The starting design is an 89-residue minibinder that lays its third strand along a strand of its target, the guanine nucleotide exchange factor MSS4 homolog from Endopterygota. All structures and binding effects described here come from computation, not measurement.

Target: MTEEADFSEQITDGKNKSNVRCQFCNCLMLKAQEGTYNQEEVDVPLMTQKQDRTADSLNSEPLKDFWLVKDMMTFENIGFSNTVDGRKFLVCADCERGPVGYHDLSTRHCYLALKRVVHKDT

Starting design: EKKKKYKVEIEIERDPKTGKAKVKLLIEDKEDGNIDYLLTKDFNLPIEEVDDEGATFTATVESEEEVRKIIKEFKGKLIKKVLERFKKQ

The two are predicted to dock like this:
């Protein structure tokens, strides 16, 4: 019941209506209209935990709402963690908190989790 | 002993409306070819240092410690210090 968040107000024509920023330091990650809304359930490590290559699945949660970014050069600011099972996890480039999403090494696509960022133009 | 190698790239593009330089710092792990960091900051760089066409600088760095220093200097808006690493004698 409460596990499904409604992000419809953040989506315009399948893209992010607003800029996407770090929820801790407000660093601009992705400009408005540069992400594509993608819904697919993926386990992502918990945000309050450091990247742990050996135990990530034990400390993960399912997330399903993402901004798909096909070319990492589209980001204004982003950091990447160590490779874990064919993925790198995204972090804020400035404060380095995360994971805020993941990067699939096979497709080279990036996915920024809507639940782990804020949507505001400033 | 295996040394980590990084490609460090600075891309500078001048915003024609504001005159500010938008500078991207890219850090790529040369072993797997993937980018580890992408940072973008605006700087007040005079046109004498970088003209309207912009610039790209690239170097190989063989130390994670030096990469962290570059990132820290970039975040601290020390762009002249960062760029000096790419200038030749």
């Amino acid at each position: 019941m409460t596990e499904e968040a409604d992000f419809s107000e953040q989506i315009t024509d399948g893209k992010n209506k607003s800029n996407v920023r770090c929820q801790f330091c407000n660093c601009l990650m992705l400009k408005a209209q540069e992400g594509t809304y993608n819904q697919e359930e993926v386990d992502v490590p918990l945000m309050t935990q450091k990247q742990d290559r050996t135990a990530d699945s034990l400390n993960s949660e399912p997330l399903k709402d993402f901004w798909l970014v096909k070319d990492m050069m589209t980001f204004e600011n982003i950091g990447f963690s160590n490779t874990v099972d064919g993925r790198k996890f995204l972090v804020c480039a400035d404060c380095e908190r995360g994971p805020v999403g993941y990067h699939d090494l096979s497709t080279r696509h990036c996915y920024l989790a809507l639940k782990r960022v804020v949507h505001k133009d400033t | 002993e295996k040394k980590k190698k990084y490609k460090v790239e600075i891309e500078i593009e001048r915003d024609p409306k504001t005159g500010k330089a938008k500078v991207k710092l890219l850090i790529e792990d040369k072993e797997d070819g993937n980018i580890d960091y992408l940072l973008t900051k605006d700087f007040n760089l005079p046109i004498e240092e970088v003209d309207d066409e912009g610039a790209t600088f690239t170097a190989t760095v063989e130390s994670e410690e030096e990469v962290r220093k570059i990132i820290k200097e970039f975040k601290g808006k020390l762009i002249k210090k960062v760029l000096e690493r790419f200038k030749k004698q």

Binder Asp36, Leu38 and Thr40 form backbone hydrogen bonds with target Phe80, Ile78, Glu76 and Asn77. Nearby binder side chains cover target Met72 and Met73, and a helix reaches the target loop around Asp94. Each variant is built from and compared with the reference, the best design so far.

The first variant has tyrosine in place of binder Lys75, a helix residue that hydrogen-bonds to the backbone of target Ala93 and Asp94, rests against Asp94 and forms a salt bridge with Glu96. It ranks far lower, with no reliable binding pose. This acidic loop probably needs the positive charge.

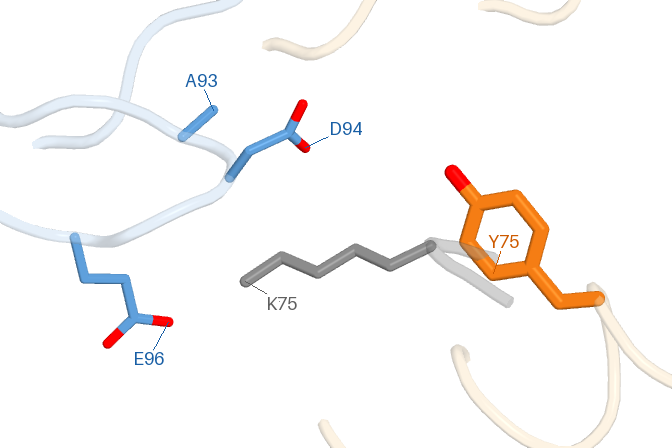
Tyrosine in place of Lys75, overlaid on the earlier pose near target Ala93, Asp94 and Glu96, with the old side chain gray, the new one orange and target residues blue. These views use one predicted model apiece and draw its polar contacts as dashes; the text goes by what most predictions agree on, which may be fewer bonds.

Valine in place of binder Leu39 alters a third-strand contact with target Ala93. The variant ranks lower. Its placement is uncertain, and the shorter side chain may fall short of Ala93.

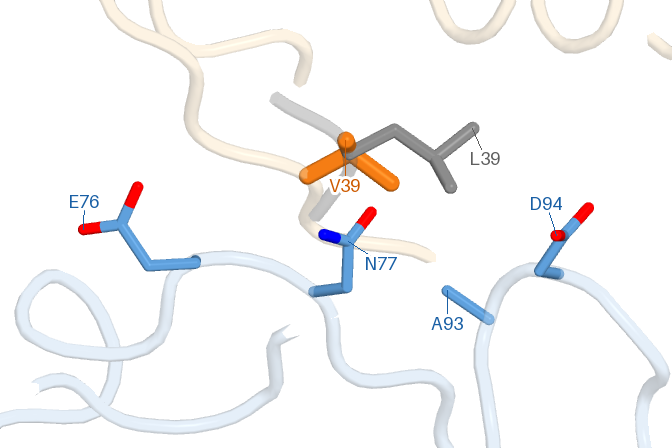
Valine in place of Leu39, with target Glu76, Asn77, Ala93 and Asp94.

Next comes alanine in place of binder Thr40, which lies against target Glu76 and hydrogen-bonds to it and to Asn77. This ranks far lower, and no dependable complex emerges. Losing the hydroxyl may loosen this end of the strand pairing.

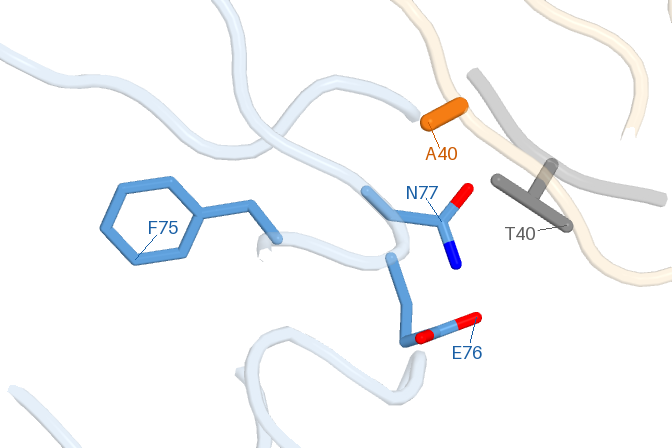
Alanine in place of Thr40, with target Phe75, Glu76 and Asn77.

One variant combines leucine in place of binder Glu11, which grazes target Met73, with methionine in place of binder Lys24, which hydrogen-bonds to the backbone of target Phe75. The pair ranks lower and leaves the pose unresolved. Methionine cannot supply lysine's hydrogen bond, but either replacement could be responsible.

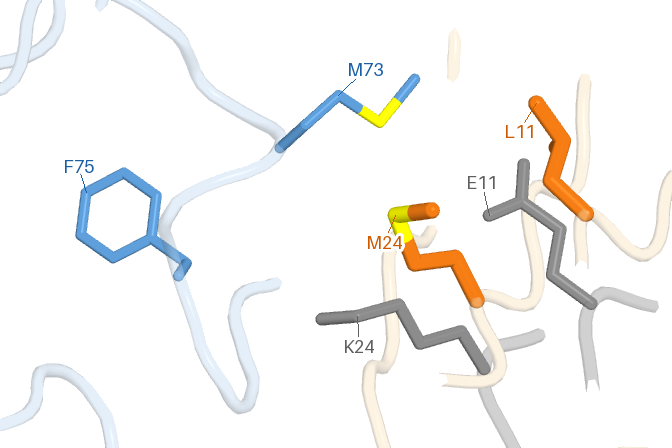
Methionine in place of Lys24 and leucine in place of Glu11, with target Met73 and Phe75.

Methionine in place of binder Asp36 changes a residue that pairs with the backbone of target Phe80 and forms a salt bridge with Lys88. The ranking is about level, so the reference stays. The backbone bond survives and binder Tyr37 gains contact with target Glu96, while the lost salt bridge appears dispensable.

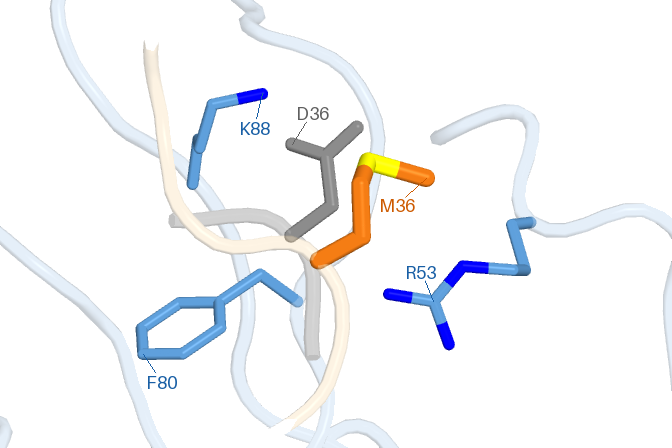
Methionine in place of Asp36, with target Arg53, Phe80 and Lys88.

With arginine in place of binder Leu26, a second-strand residue resting on target Met73, the ranking hardly moves and the reference is kept. Arginine retains the contact, plausibly through its hydrocarbon stem, and binder Tyr37 again meets target Glu96.

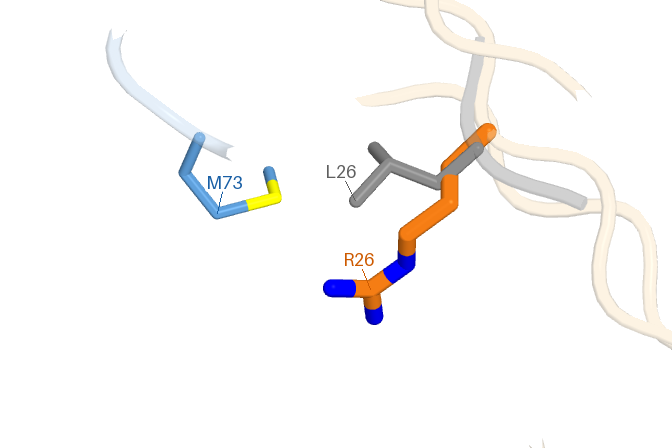
Arginine in place of Leu26, with target Met73.

Leucine in place of binder Lys75 returns to the contact with target Ala93, Asp94 and Glu96. It ranks far lower. The model finds no trustworthy pose, suggesting that nonpolar packing cannot substitute for lysine's charged tip.

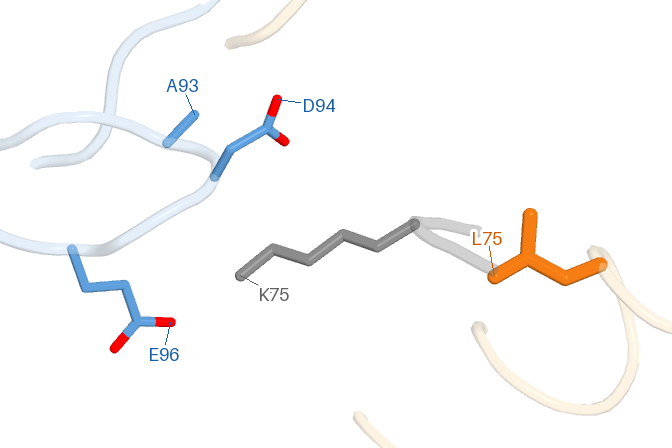
Leucine in place of Lys75, overlaid on the earlier pose near target Ala93, Asp94 and Glu96.

Another variant has tyrosine in place of binder Glu11, at the edge of target Met73, and methionine in place of binder Lys75, at the acidic loop. Together they rank far lower, without a settled pose. The missing lysine charge is a likely cause, although the two effects are not separated.

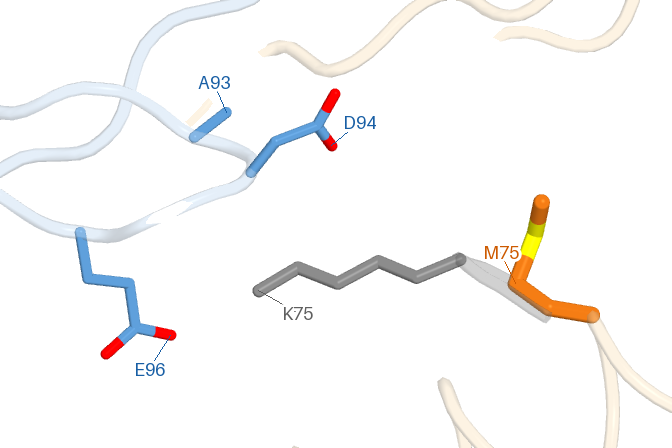
Methionine in place of Lys75, overlaid on the earlier pose near target Ala93, Asp94 and Glu96.

Leucine in place of binder Tyr37 changes a third-strand residue that only brushes target Ile78, Gly79, Phe80 and Glu96. This variant ranks higher and becomes the reference. Leu37 sits against target Ala93, where a compact aliphatic side chain seems to fit better than the ring.

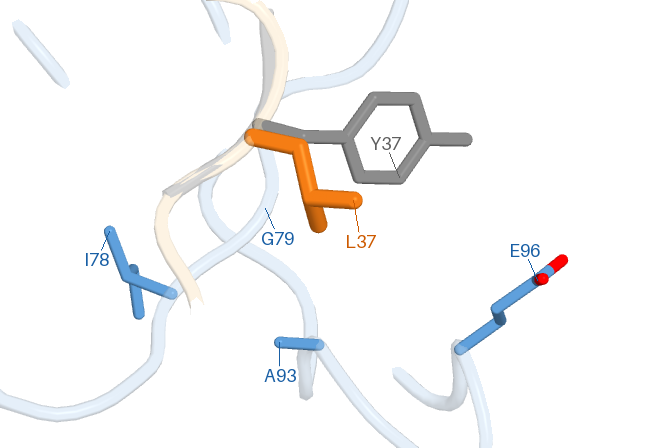
Leucine in place of Tyr37, with target Ile78, Gly79, Ala93 and Glu96.

Binder Leu38 covers target Met73 and Phe75 and pairs with the backbone of Ile78. Histidine in its place ranks lower. It keeps the pairing and the Met73 contact but trades packing against Phe75 for a hydrogen bond to that residue's backbone, apparently a poor exchange on a hydrophobic patch.

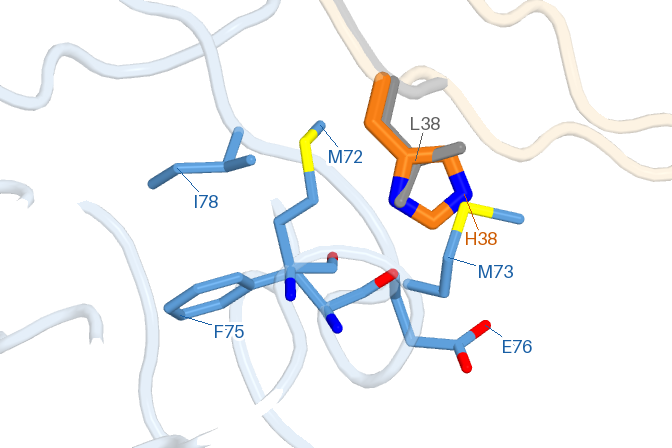
Histidine in place of Leu38, with target Met72, Met73, Phe75, Glu76 and Ile78.

Arginine in place of binder Lys75, which in this reference engages target Ala93 and Asp94, ranks about the same and is not adopted. It keeps the Ala93 hydrogen bond and Asp94 packing, loses the bond to the Asp94 backbone and adds a salt bridge with Glu96. Either long, positive side chain appears to serve.

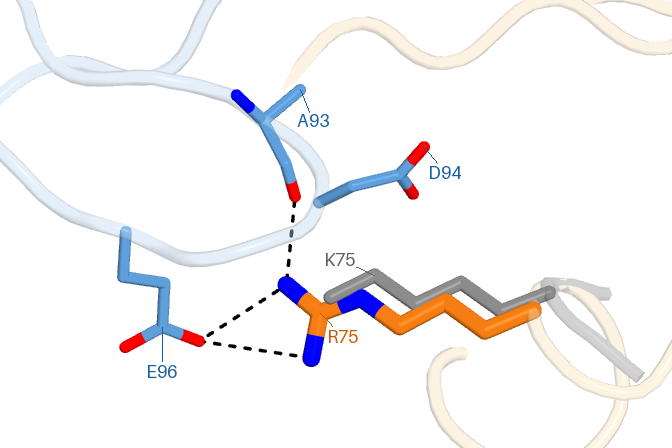
Arginine in place of Lys75, with target Ala93, Asp94 and Glu96.

Isoleucine in place of binder Thr40 revisits the contact with target Glu76 and Asn77. The variant ranks far lower and cannot be placed with confidence. Isoleucine shares threonine's branching, so the missing hydroxyl or added bulk may be the difficulty.

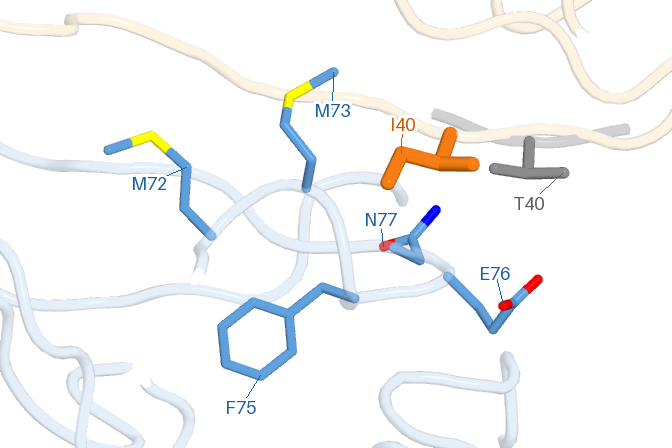
Isoleucine in place of Thr40, with target Met73, Phe75, Glu76 and Asn77.

Leucine in place of binder Lys75, the partner of target Ala93 and Asp94, is now tested with Leu37 present. Again it ranks far lower, with no credible pose. The neighboring Leu37 contact apparently cannot make up for the charge.

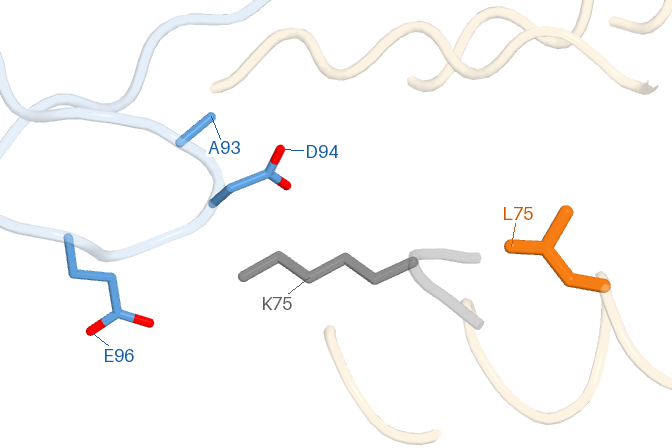
Leucine in place of Lys75, overlaid on the earlier pose near target Ala93, Asp94 and Glu96.

The next variant carries lysine in place of binder Leu39, which touches target Ala93, and serine in place of binder Thr40, which bonds to target Glu76 and Asn77. It ranks far lower. The binding mode is undetermined, and this variant cannot show which replacement is at fault.

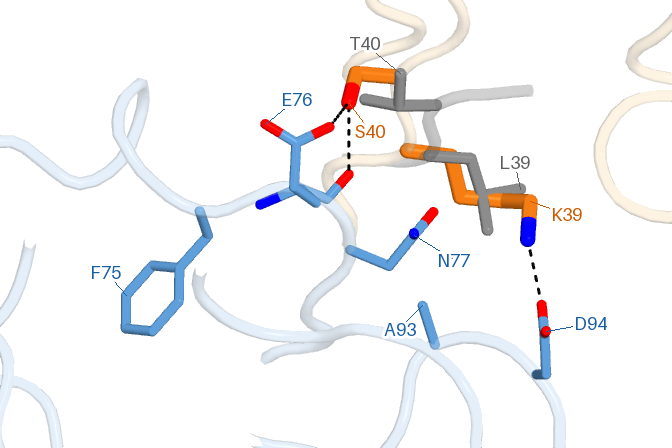
Serine in place of Thr40 and lysine in place of Leu39, with target Glu76, Asn77, Ala93 and Asp94.

Serine in place of binder Thr40 is then tried alone at the same Glu76 and Asn77 contact. This also ranks far lower. Ser40 makes only glancing contact with those target residues, so a hydroxyl is not sufficient in this reference; threonine's methyl may help hold the strand in position.

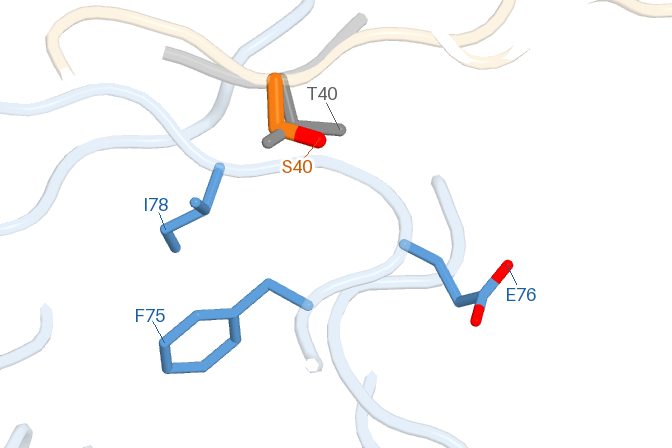
Serine in place of Thr40, with the old binder overlaid on the new pose near target Phe75, Glu76 and Ile78.

Proline in place of binder Ile35 alters the loop just before the third strand, where isoleucine touches target Met72 and Phe80. The variant ranks higher and is the new reference. Pro35 keeps both contacts, adds target His103 and makes a backbone hydrogen bond to Lys88, while binder Lys24 regains its bond to target Phe75. The ring may both fit this hydrophobic surface and stiffen the loop.

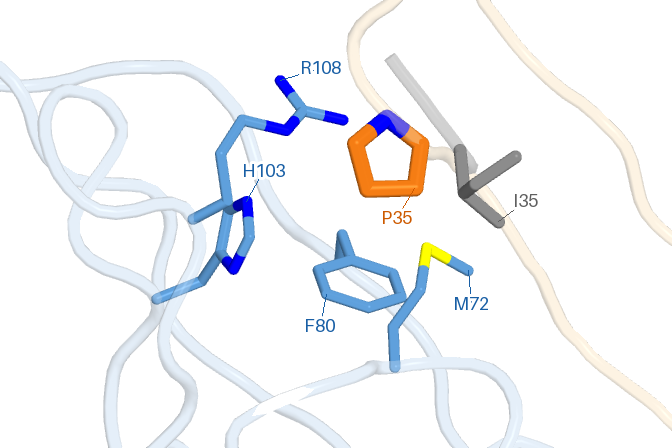
Proline in place of Ile35, with target Met72, Phe80, His103 and Arg108.

Leucine in place of binder Asp36, the partner of target Phe80 and Lys88, is combined with serine in place of binder Thr40, beside target Glu76 and Asn77. The combination ranks higher, and both replacements are carried forward. Leu36 keeps the backbone pairing without the salt bridge, and Ser40 retains the backbone bonds and hydrogen-bonds to Glu76. Binder Glu11 and Lys24 gain contacts with target Met73, while binder Pro35 loses its bond to Lys88 and binder Leu39 and Lys75 lose contacts with Ala93. The binder may seat slightly differently, with Pro35 or Leu36 making serine acceptable, but neither replacement can be credited alone.

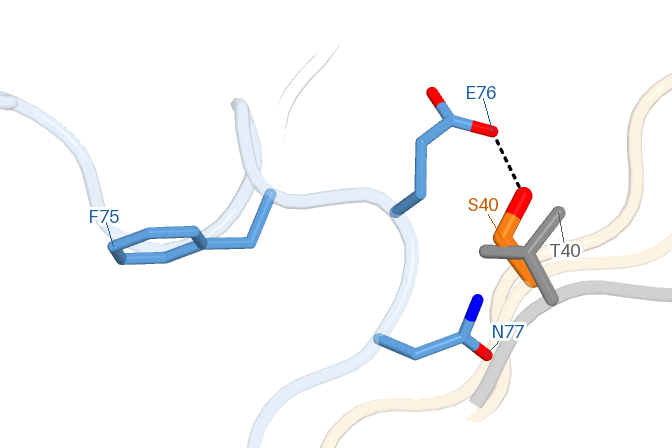
Serine in place of Thr40, with target Phe75, Glu76 and Asn77.

Valine in place of binder Phe43 changes a third-strand residue with no persistent target contact. The ranking is essentially unchanged, and the reference stands. Valine also stays clear of the target, which probably explains the indifference.

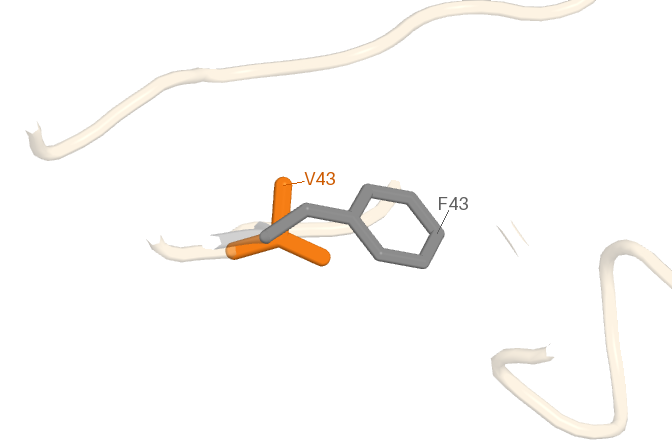
Valine in place of Phe43, with no target residue close enough to draw.

The best design overall carries Pro35, Leu36, Leu37 and Ser40. It ranks far higher than the start, and its interface is predicted with confidence.

Final design: EKKKKYKVEIEIERDPKTGKAKVKLLIEDKEDGNPLLLLSKDFNLPIEEVDDEGATFTATVESEEEVRKIIKEFKGKLIKKVLERFKKQ

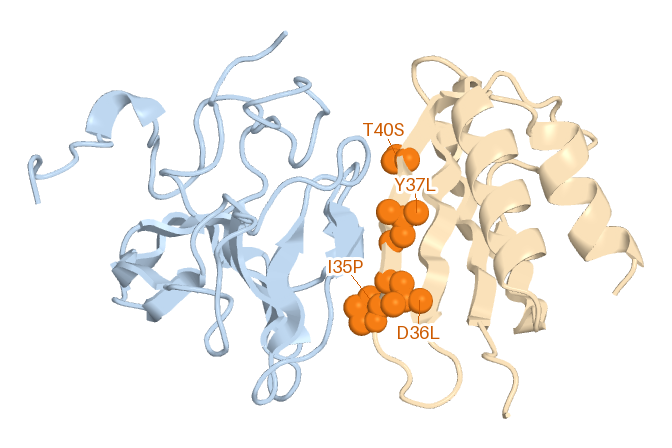
The final complex, with the target pale blue, the binder pale orange and side chains that differ from the start as orange spheres.

Against this target, the predictions favor a binder strand whose positions 36, 38 and 40 pair with the target backbone from Glu76 to Phe80. Nonpolar side chains suit the flanking surfaces: proline at binder position 35 against target Met72, Phe80 and His103, leucine at 37 against Ala93, and leucine at 38 over Met73 and Phe75. Binder position 75 is predicted to need lysine or arginine facing the acidic Asp94 loop. Position 40 favors a small hydroxyl-bearing residue, with serine succeeding only alongside Pro35 and Leu36. Positions 26, 36 and 43 tolerate the side chains tried. The predictions argue against an uncharged residue at 75, alanine or isoleucine at 40, histidine at 38 and valine at 39.